Substitutions in a nanobody directed at a Perkinsus membrane steroid-binding protein

The nanobody covers a surface of helices and loops on a putative membrane steroid-binding protein from Perkinsus. Methionine, leucine and tryptophan side chains give this surface a hydrophobic character, mixed with histidines, lysines and glutamates. All structures, and all judgments of whether binding rises, falls or holds, are computed rather than measured.

Target sequence: MYMGLKGKVYDVTKSPMLGVPGEHYAKIWAGKDCTVSMCLLSLKAEDANRTDWDAIQKEKPQYRKTLLSWVKHFHDKYPVVGYVEEYITDGRDLEAEDKQDWIEIEEIEKAKAAEKAAILEKNRKEAAAKKTAAK

Starting nanobody sequence: QVQLQESGGGLVEAGGSLRLSCLGSGLGVGLIFAGWFRQAPGKEREFVASITLVDGNTNYADSVKGRFTISRDNAKNTVYLQMSSLKPEDTAVYYCAGFDRYLNDVWGQGTQVTVSS

Numbering is sequential along each chain and follows no antibody scheme. Initially, binder Phe33, Phe99 and Leu103 gather around target Trp70, binder Arg101 and Tyr102 engage target Glu115, and the framework covers target Met17 and His24. Substitutions are always in the nanobody, whose binding loops are CDR1, CDR2 and CDR3. Each variant is made from, and compared with, the best design so far, called the parent.

The Phe33Asp and Gly98Asn variant has greatly diminished predicted binding. In the parent, Phe33 of CDR1 rests against target Leu41, Leu43 and Trp70, while Gly98 of CDR3 grazes target Met17. The variant cannot be placed reliably. Burying a carboxylate among hydrophobic groups is a plausible cost, though the asparagine may contribute.

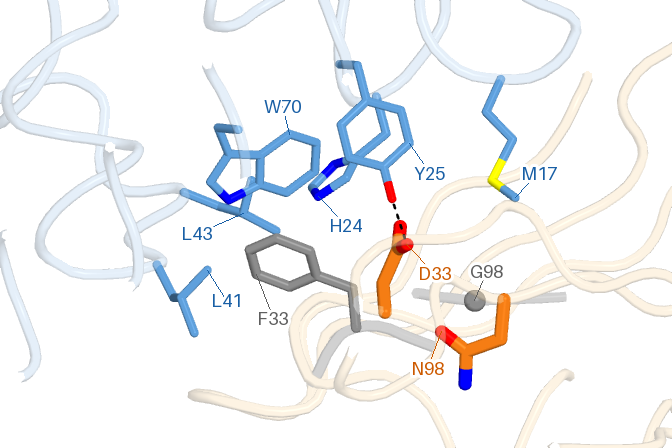
Phe33Asp and Gly98Asn near target Met17, Leu41, Leu43 and Trp70, with old side chains gray, new ones orange and target residues blue. In every panel, a dashed line is a polar contact in that particular model; only those that persist from model to model count as bonds in the text.

Leu27Pro with Asn104Arg is likely to be highly detrimental to binding. Parental Leu27 in CDR1 meets target Ile119, and Asn104 in CDR3 just reaches target Lys116. No dependable complex emerges. Proline might distort its loop, and arginine might be repelled by the lysine.

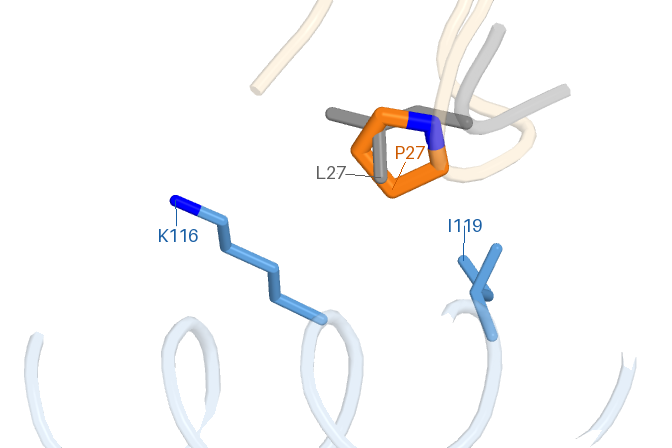
Leu27Pro beside target Lys116 and Ile119.

The model suggests that Ile32Trp with Thr52Asp leaves affinity far lower than before. Ile32 in CDR1 originally lies against target Leu41, and Thr52 in CDR2 brushes target Leu41 and Leu43. The new arrangement is uncertain, but these leucines may accommodate a bulky indole or a charge poorly.

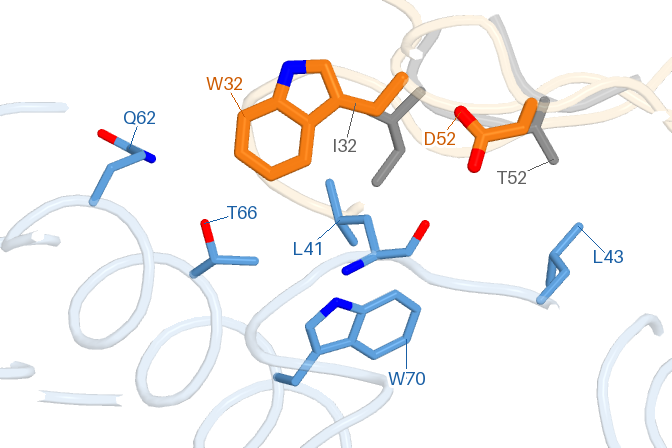
Ile32Trp and Thr52Asp near target Leu41, Leu43 and Trp70.

Introducing Ile32Met and Tyr102Thr gives a steep decline in predicted binding, again without a trustworthy structure. Parental Tyr102 in CDR3 lies along target Lys112, Glu115 and Lys116 and hydrogen bonds to the glutamate. Threonine is probably too short to do the same, although methionine could also disturb the contact with target Leu41.

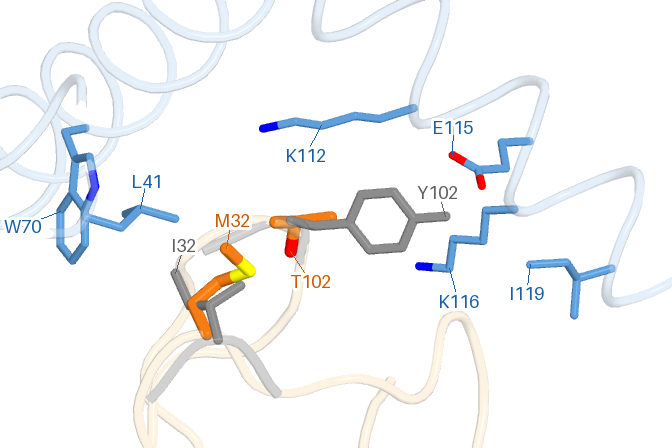
Tyr102Thr and Ile32Met with target Leu41, Lys112, Glu115 and Lys116.

In the Phe33Ile and Phe99Tyr variant, predicted binding is preserved. Binder Ile33 only skims target Tyr25, Leu41 and Trp70, while Tyr99 in CDR3 keeps target Met17, Trp70 and His73 but loses Leu18. A ring at position 33 thus appears dispensable. The starting design remains the parent.

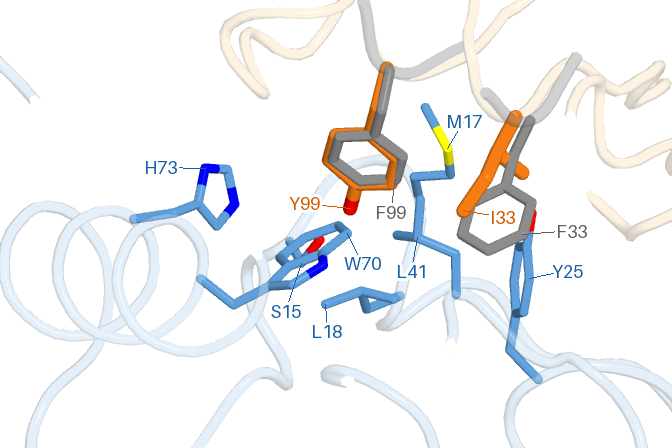
Phe99Tyr and Phe33Ile among target Met17, Leu41, Trp70 and His73.

Phe99Tyr with Leu103Ile is likely to benefit binding, and both are carried forward. Tyr99 contacts target Met17 and Trp70. Ile103 retains leucine's contacts with target Ser69 and Trp70 and the backbone hydrogen bond to His73, and now also packs against that histidine. Elsewhere, binder Tyr102 gains a backbone hydrogen bond to target Lys112, and binder Asp105 a salt bridge to target Lys77. The β-branched isoleucine may help seat CDR3, though its effect is not isolated.

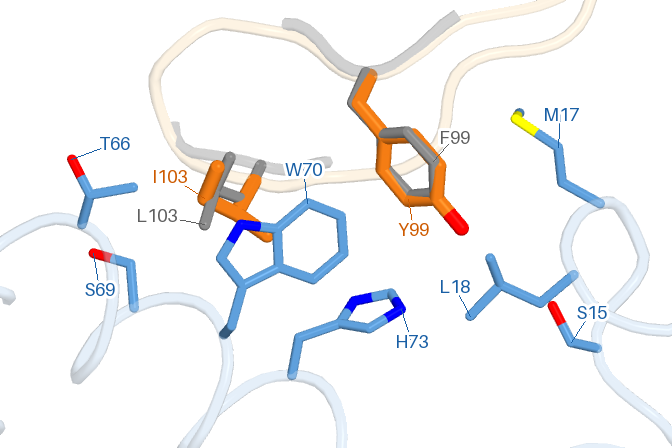
Phe99Tyr and Leu103Ile with target Met17, Ser69, Trp70 and His73.

Modelling suggests that Val54Met with Asp105Tyr lowers affinity. Position 54 in CDR2 touches target Leu41 either way. Tyr105 trades the salt bridge for contact with target Pro16 and Met17, while binder Trp107 loses that methionine and binder Ile103 its backbone hydrogen bond. A new hydrogen bond from binder Tyr99 to target His73 apparently does not compensate.

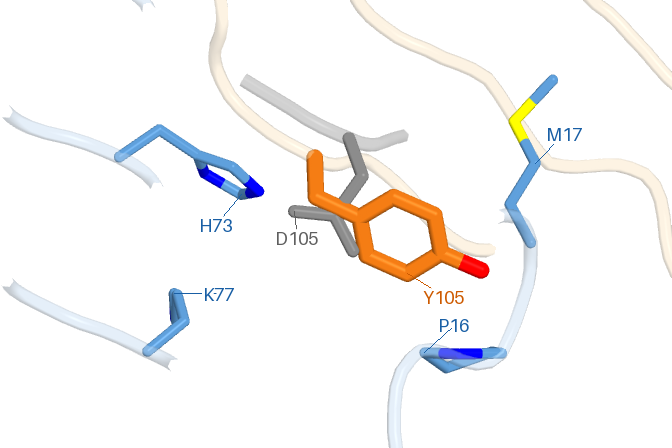
Asp105Tyr near target Pro16, Met17 and Lys77.

Introducing Leu27Ala and Asp105Glu produces no real shift in predicted binding, and the parent stands. Ala27 keeps target Lys116 and exchanges Leu120 for Ile119. Glu105 lies against target Met17 without bridging to Lys77, and binder Ile103 again loses its backbone hydrogen bond. Those two losses alone therefore seem insufficient to explain the preceding decline.

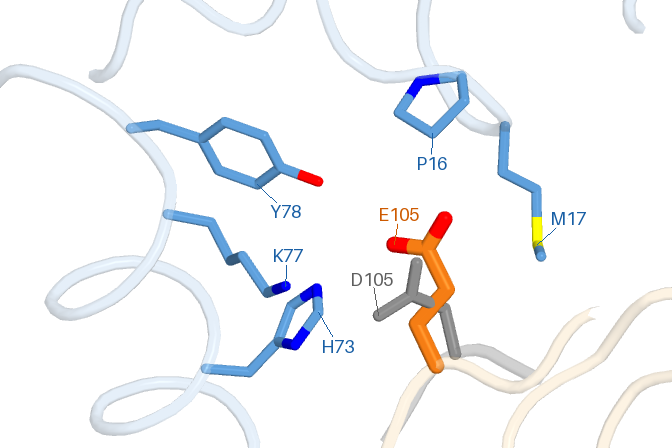
Asp105Glu near target Met17, His73 and Lys77.

The Gly98Thr and Ile103Leu variant shows diminished binding in the model. Thr98, like glycine, scarcely reaches target Met17. The restored leucine no longer packs against target His73, and the recently gained bonds to target Lys112 and Lys77 disappear. This fits a preference for isoleucine, although threonine may also perturb the loop.

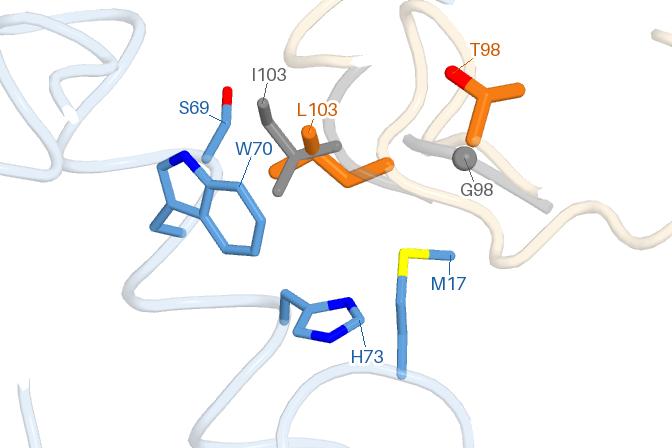
Ile103Leu and Gly98Thr with target Met17, Ser69, Trp70 and His73.

Gly98Tyr with Tyr99Phe is expected to be severely detrimental to binding. Both positions adjoin target Met17 in the parent, and the variant has no reliable placement. Because the starting design accommodates Phe99, suspicion falls on Tyr98, which may not fit where glycine does.

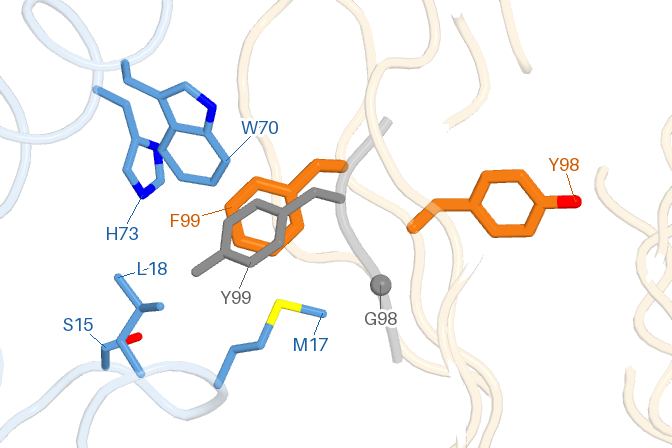
Tyr99Phe and Gly98Tyr near target Met17, Leu18 and Trp70.

The model puts affinity lower after Ala97Gln and Asn104Gln, both in CDR3. Gln97 makes fuller contact with target Met17 than alanine does, and position 104 stays at the fringe of target Lys116. These contacts do not explain the decline.

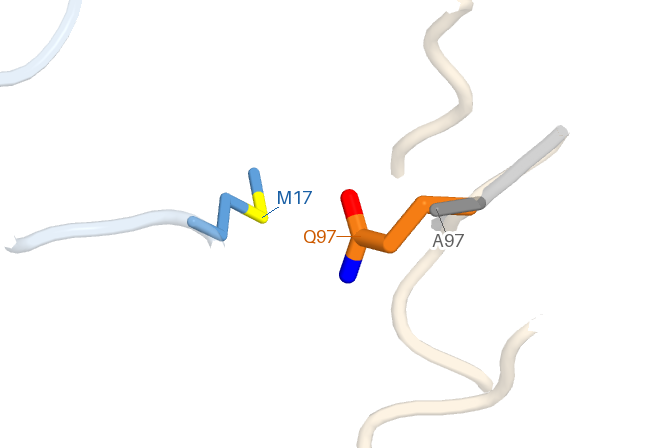
Ala97Gln beside target Met17.

Introducing Leu53Met and Asp105Glu leaves predicted binding about level, and neither is retained. Position 53 in CDR2 has no consistent partner before or after. Glu105 again replaces the bridge to target Lys77 with contact to Met17, suggesting that this ion pair is expendable.

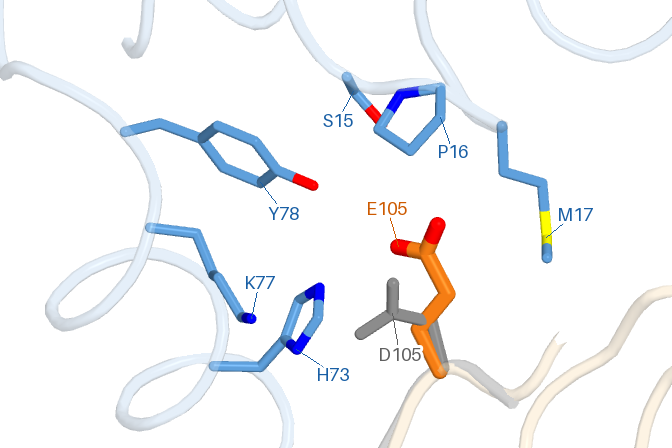
Asp105Glu with target Pro16, Met17 and Lys77.

In the Phe33Trp and Val54Trp variant, computed binding is diminished. Phe33 only grazes target Tyr25 in this parent, whereas tryptophan presses against both Tyr25 and Met17. Binder Trp54 stays on target Leu41. Although binder Asp62 gains a salt bridge to target Lys27, binder Ser50 loses its hydrogen bond to target His24 and binder Tyr102 leaves target Lys116. The added bulk may shift the whole nanobody.

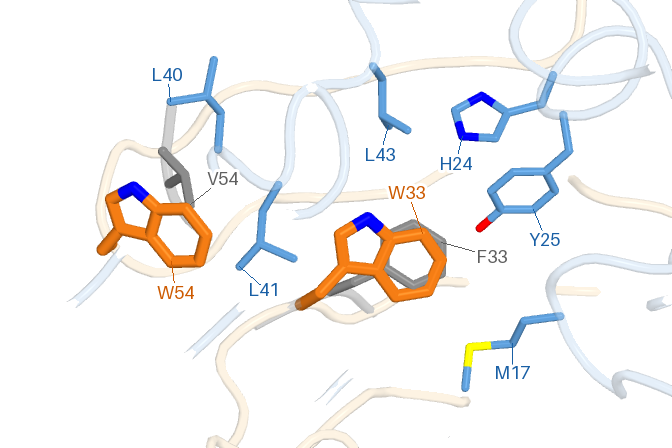
Phe33Trp and Val54Trp among target Met17, His24, Tyr25 and Leu41.

Thr52Ser with Asn57Asp is likely to be beneficial for binding, and this variant becomes the parent. Ser52 maintains the contact with target Leu43. Asn57, also in CDR2, has no steady partner, but aspartate lies against target Lys44 and forms a salt bridge. Charge complementarity is a reasonable explanation, though the smaller serine may share the credit.

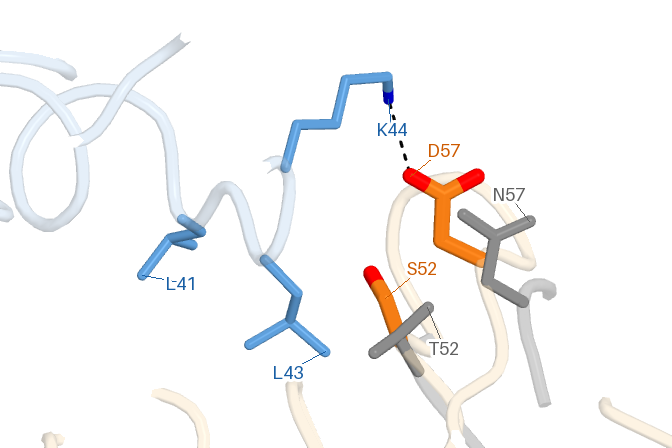
Thr52Ser and Asn57Asp beside target Leu41, Leu43 and Lys44.

The model suggests that Phe33Val, Val54Phe and Tyr102Trp together reduce affinity. Trp102 preserves the hydrogen bonds and adds packing against target Glu115 and Ile119. However, Val33 gives up target Leu41, Leu43 and Trp70, binder Phe54 leaves target Leu41, and binder Asp57 loses its salt bridge. Losses around the leucine loop plausibly outweigh any gain along the helix.

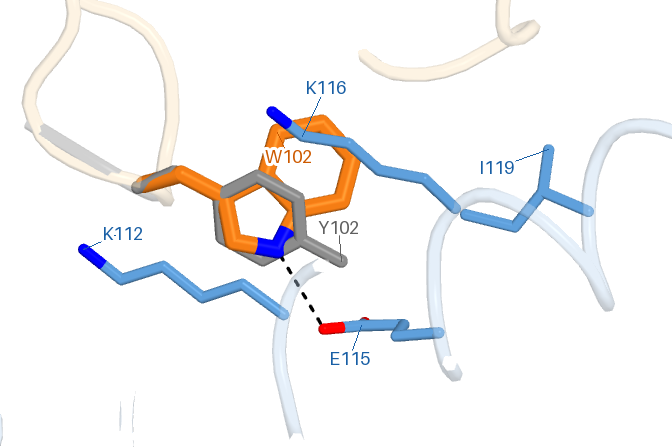
Tyr102Trp with target Lys112, Glu115, Lys116 and Ile119.

Introducing Val29Ala and Leu53Thr brings no appreciable change in predicted binding, so the parent is kept. Neither position, in CDR1 and CDR2 respectively, steadily engages the target in either design. Binder Phe33 gains contacts with target Tyr25 and Trp29, perhaps offsetting lost salt bridges to target Lys44 and Lys77.

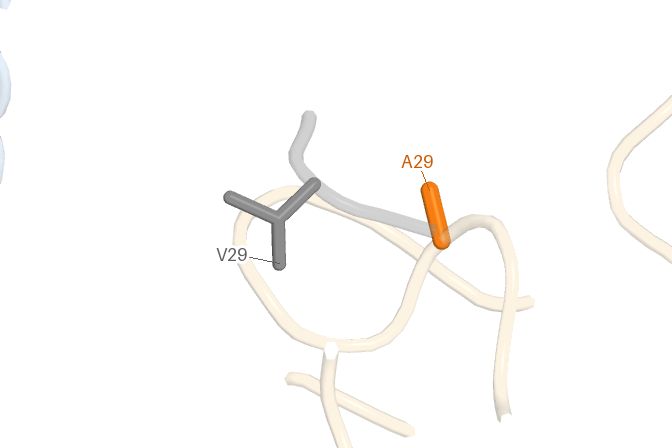
Val29Ala, with the old binder laid onto the new pose and no target residue close enough to draw.

The Gly28Ala and Tyr99Trp variant preserves modelled binding and is not adopted. Ala28 in CDR1 loses a marginal contact with target Ile119. Trp99 keeps target Met17, Leu18 and Trp70 and adds Tyr25, so this site seems to accept a larger ring without evident benefit.

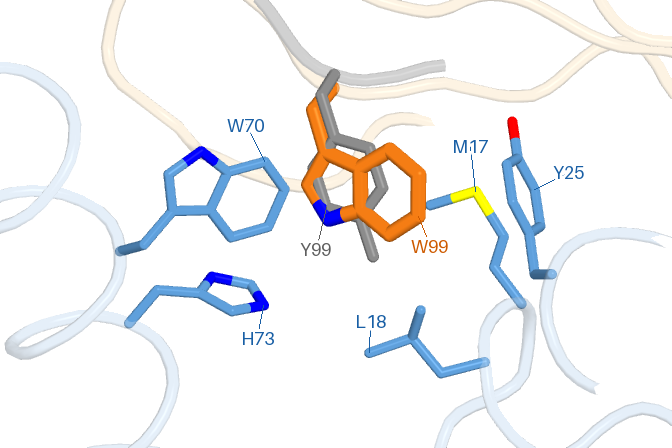
Tyr99Trp among target Met17, Leu18, Tyr25 and Trp70.

Ile32Val, Phe33Leu and Asp55Arg together are likely to benefit binding, and all are kept. The smaller Val32 still meets target Leu41, and Leu33 still covers target Leu41, Leu43 and Trp70. In CDR2, Asp55 hardly reaches target Lys44, whereas arginine rests on target Ser42, close to the lysine's like charge. Binder Ser52 and Asp57 gain hydrogen bonds to the backbone of target Leu41 and Leu43, respectively. A closer fit to this loop may outweigh losing the salt bridge to target Lys44, the backbone hydrogen bond to Lys112 and the contact with Leu120, but no single substitution can be credited.

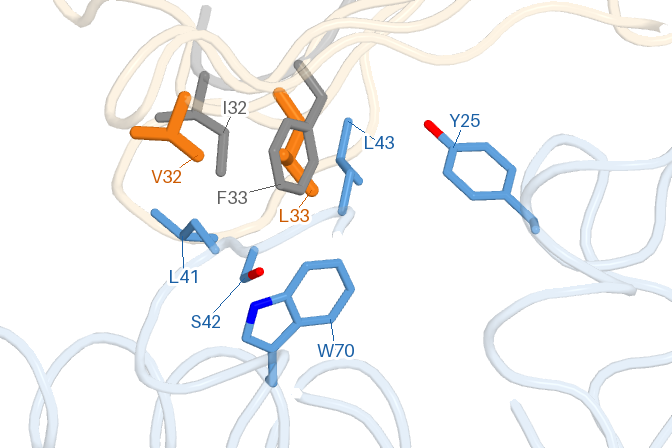
Phe33Leu and Ile32Val with target Leu41, Ser42, Leu43 and Trp70.

The best design overall carries Ile32Val, Phe33Leu, Thr52Ser, Asp55Arg, Asn57Asp, Phe99Tyr and Leu103Ile. It is predicted to bind far better than the starting nanobody, and its interface is modelled with confidence.

Final nanobody sequence: QVQLQESGGGLVEAGGSLRLSCLGSGLGVGLVLAGWFRQAPGKEREFVASISLVRGDTNYADSVKGRFTISRDNAKNTVYLQMSSLKPEDTAVYYCAGYDRYINDVWGQGTQVTVSS

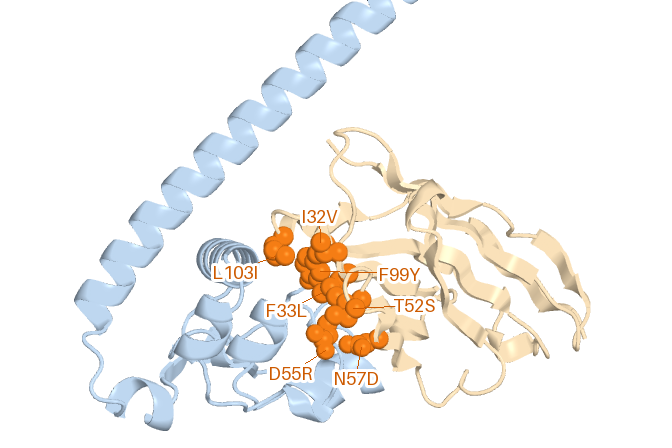
The whole final complex, with the target pale blue, the binder pale orange and side chains that differ from the start as orange spheres.

The predictions favor a hydrophobic center of moderately sized side chains. Binder Val32, Leu33 and Val54 cover target Leu41, with Leu33 extending to target Leu43 and Trp70. An aromatic residue at binder position 99 spans target Met17 and Trp70, and isoleucine at 103 fits against target Ser69, Trp70 and His73. Around this center, they favor small polar residues at 52 and 57 that bond to the target's loop backbone, and a large aromatic at 102 alongside target Glu115. Binder Arg101 and the framework residues Phe37, Phe47 and Trp107 also form part of the interface, but are never varied.

Because substitutions always come in groups, the features to avoid are inferred. They include aspartate at 33 or 52, tryptophan at 32 or 33, larger residues at 54, proline at 27, a short side chain at 102 and replacement of Gly98 or Asn104. Individual salt bridges to target Lys44 and Lys77 appear negotiable, and the predictions favor a close fit across the interface over extra contact from any one bulky side chain.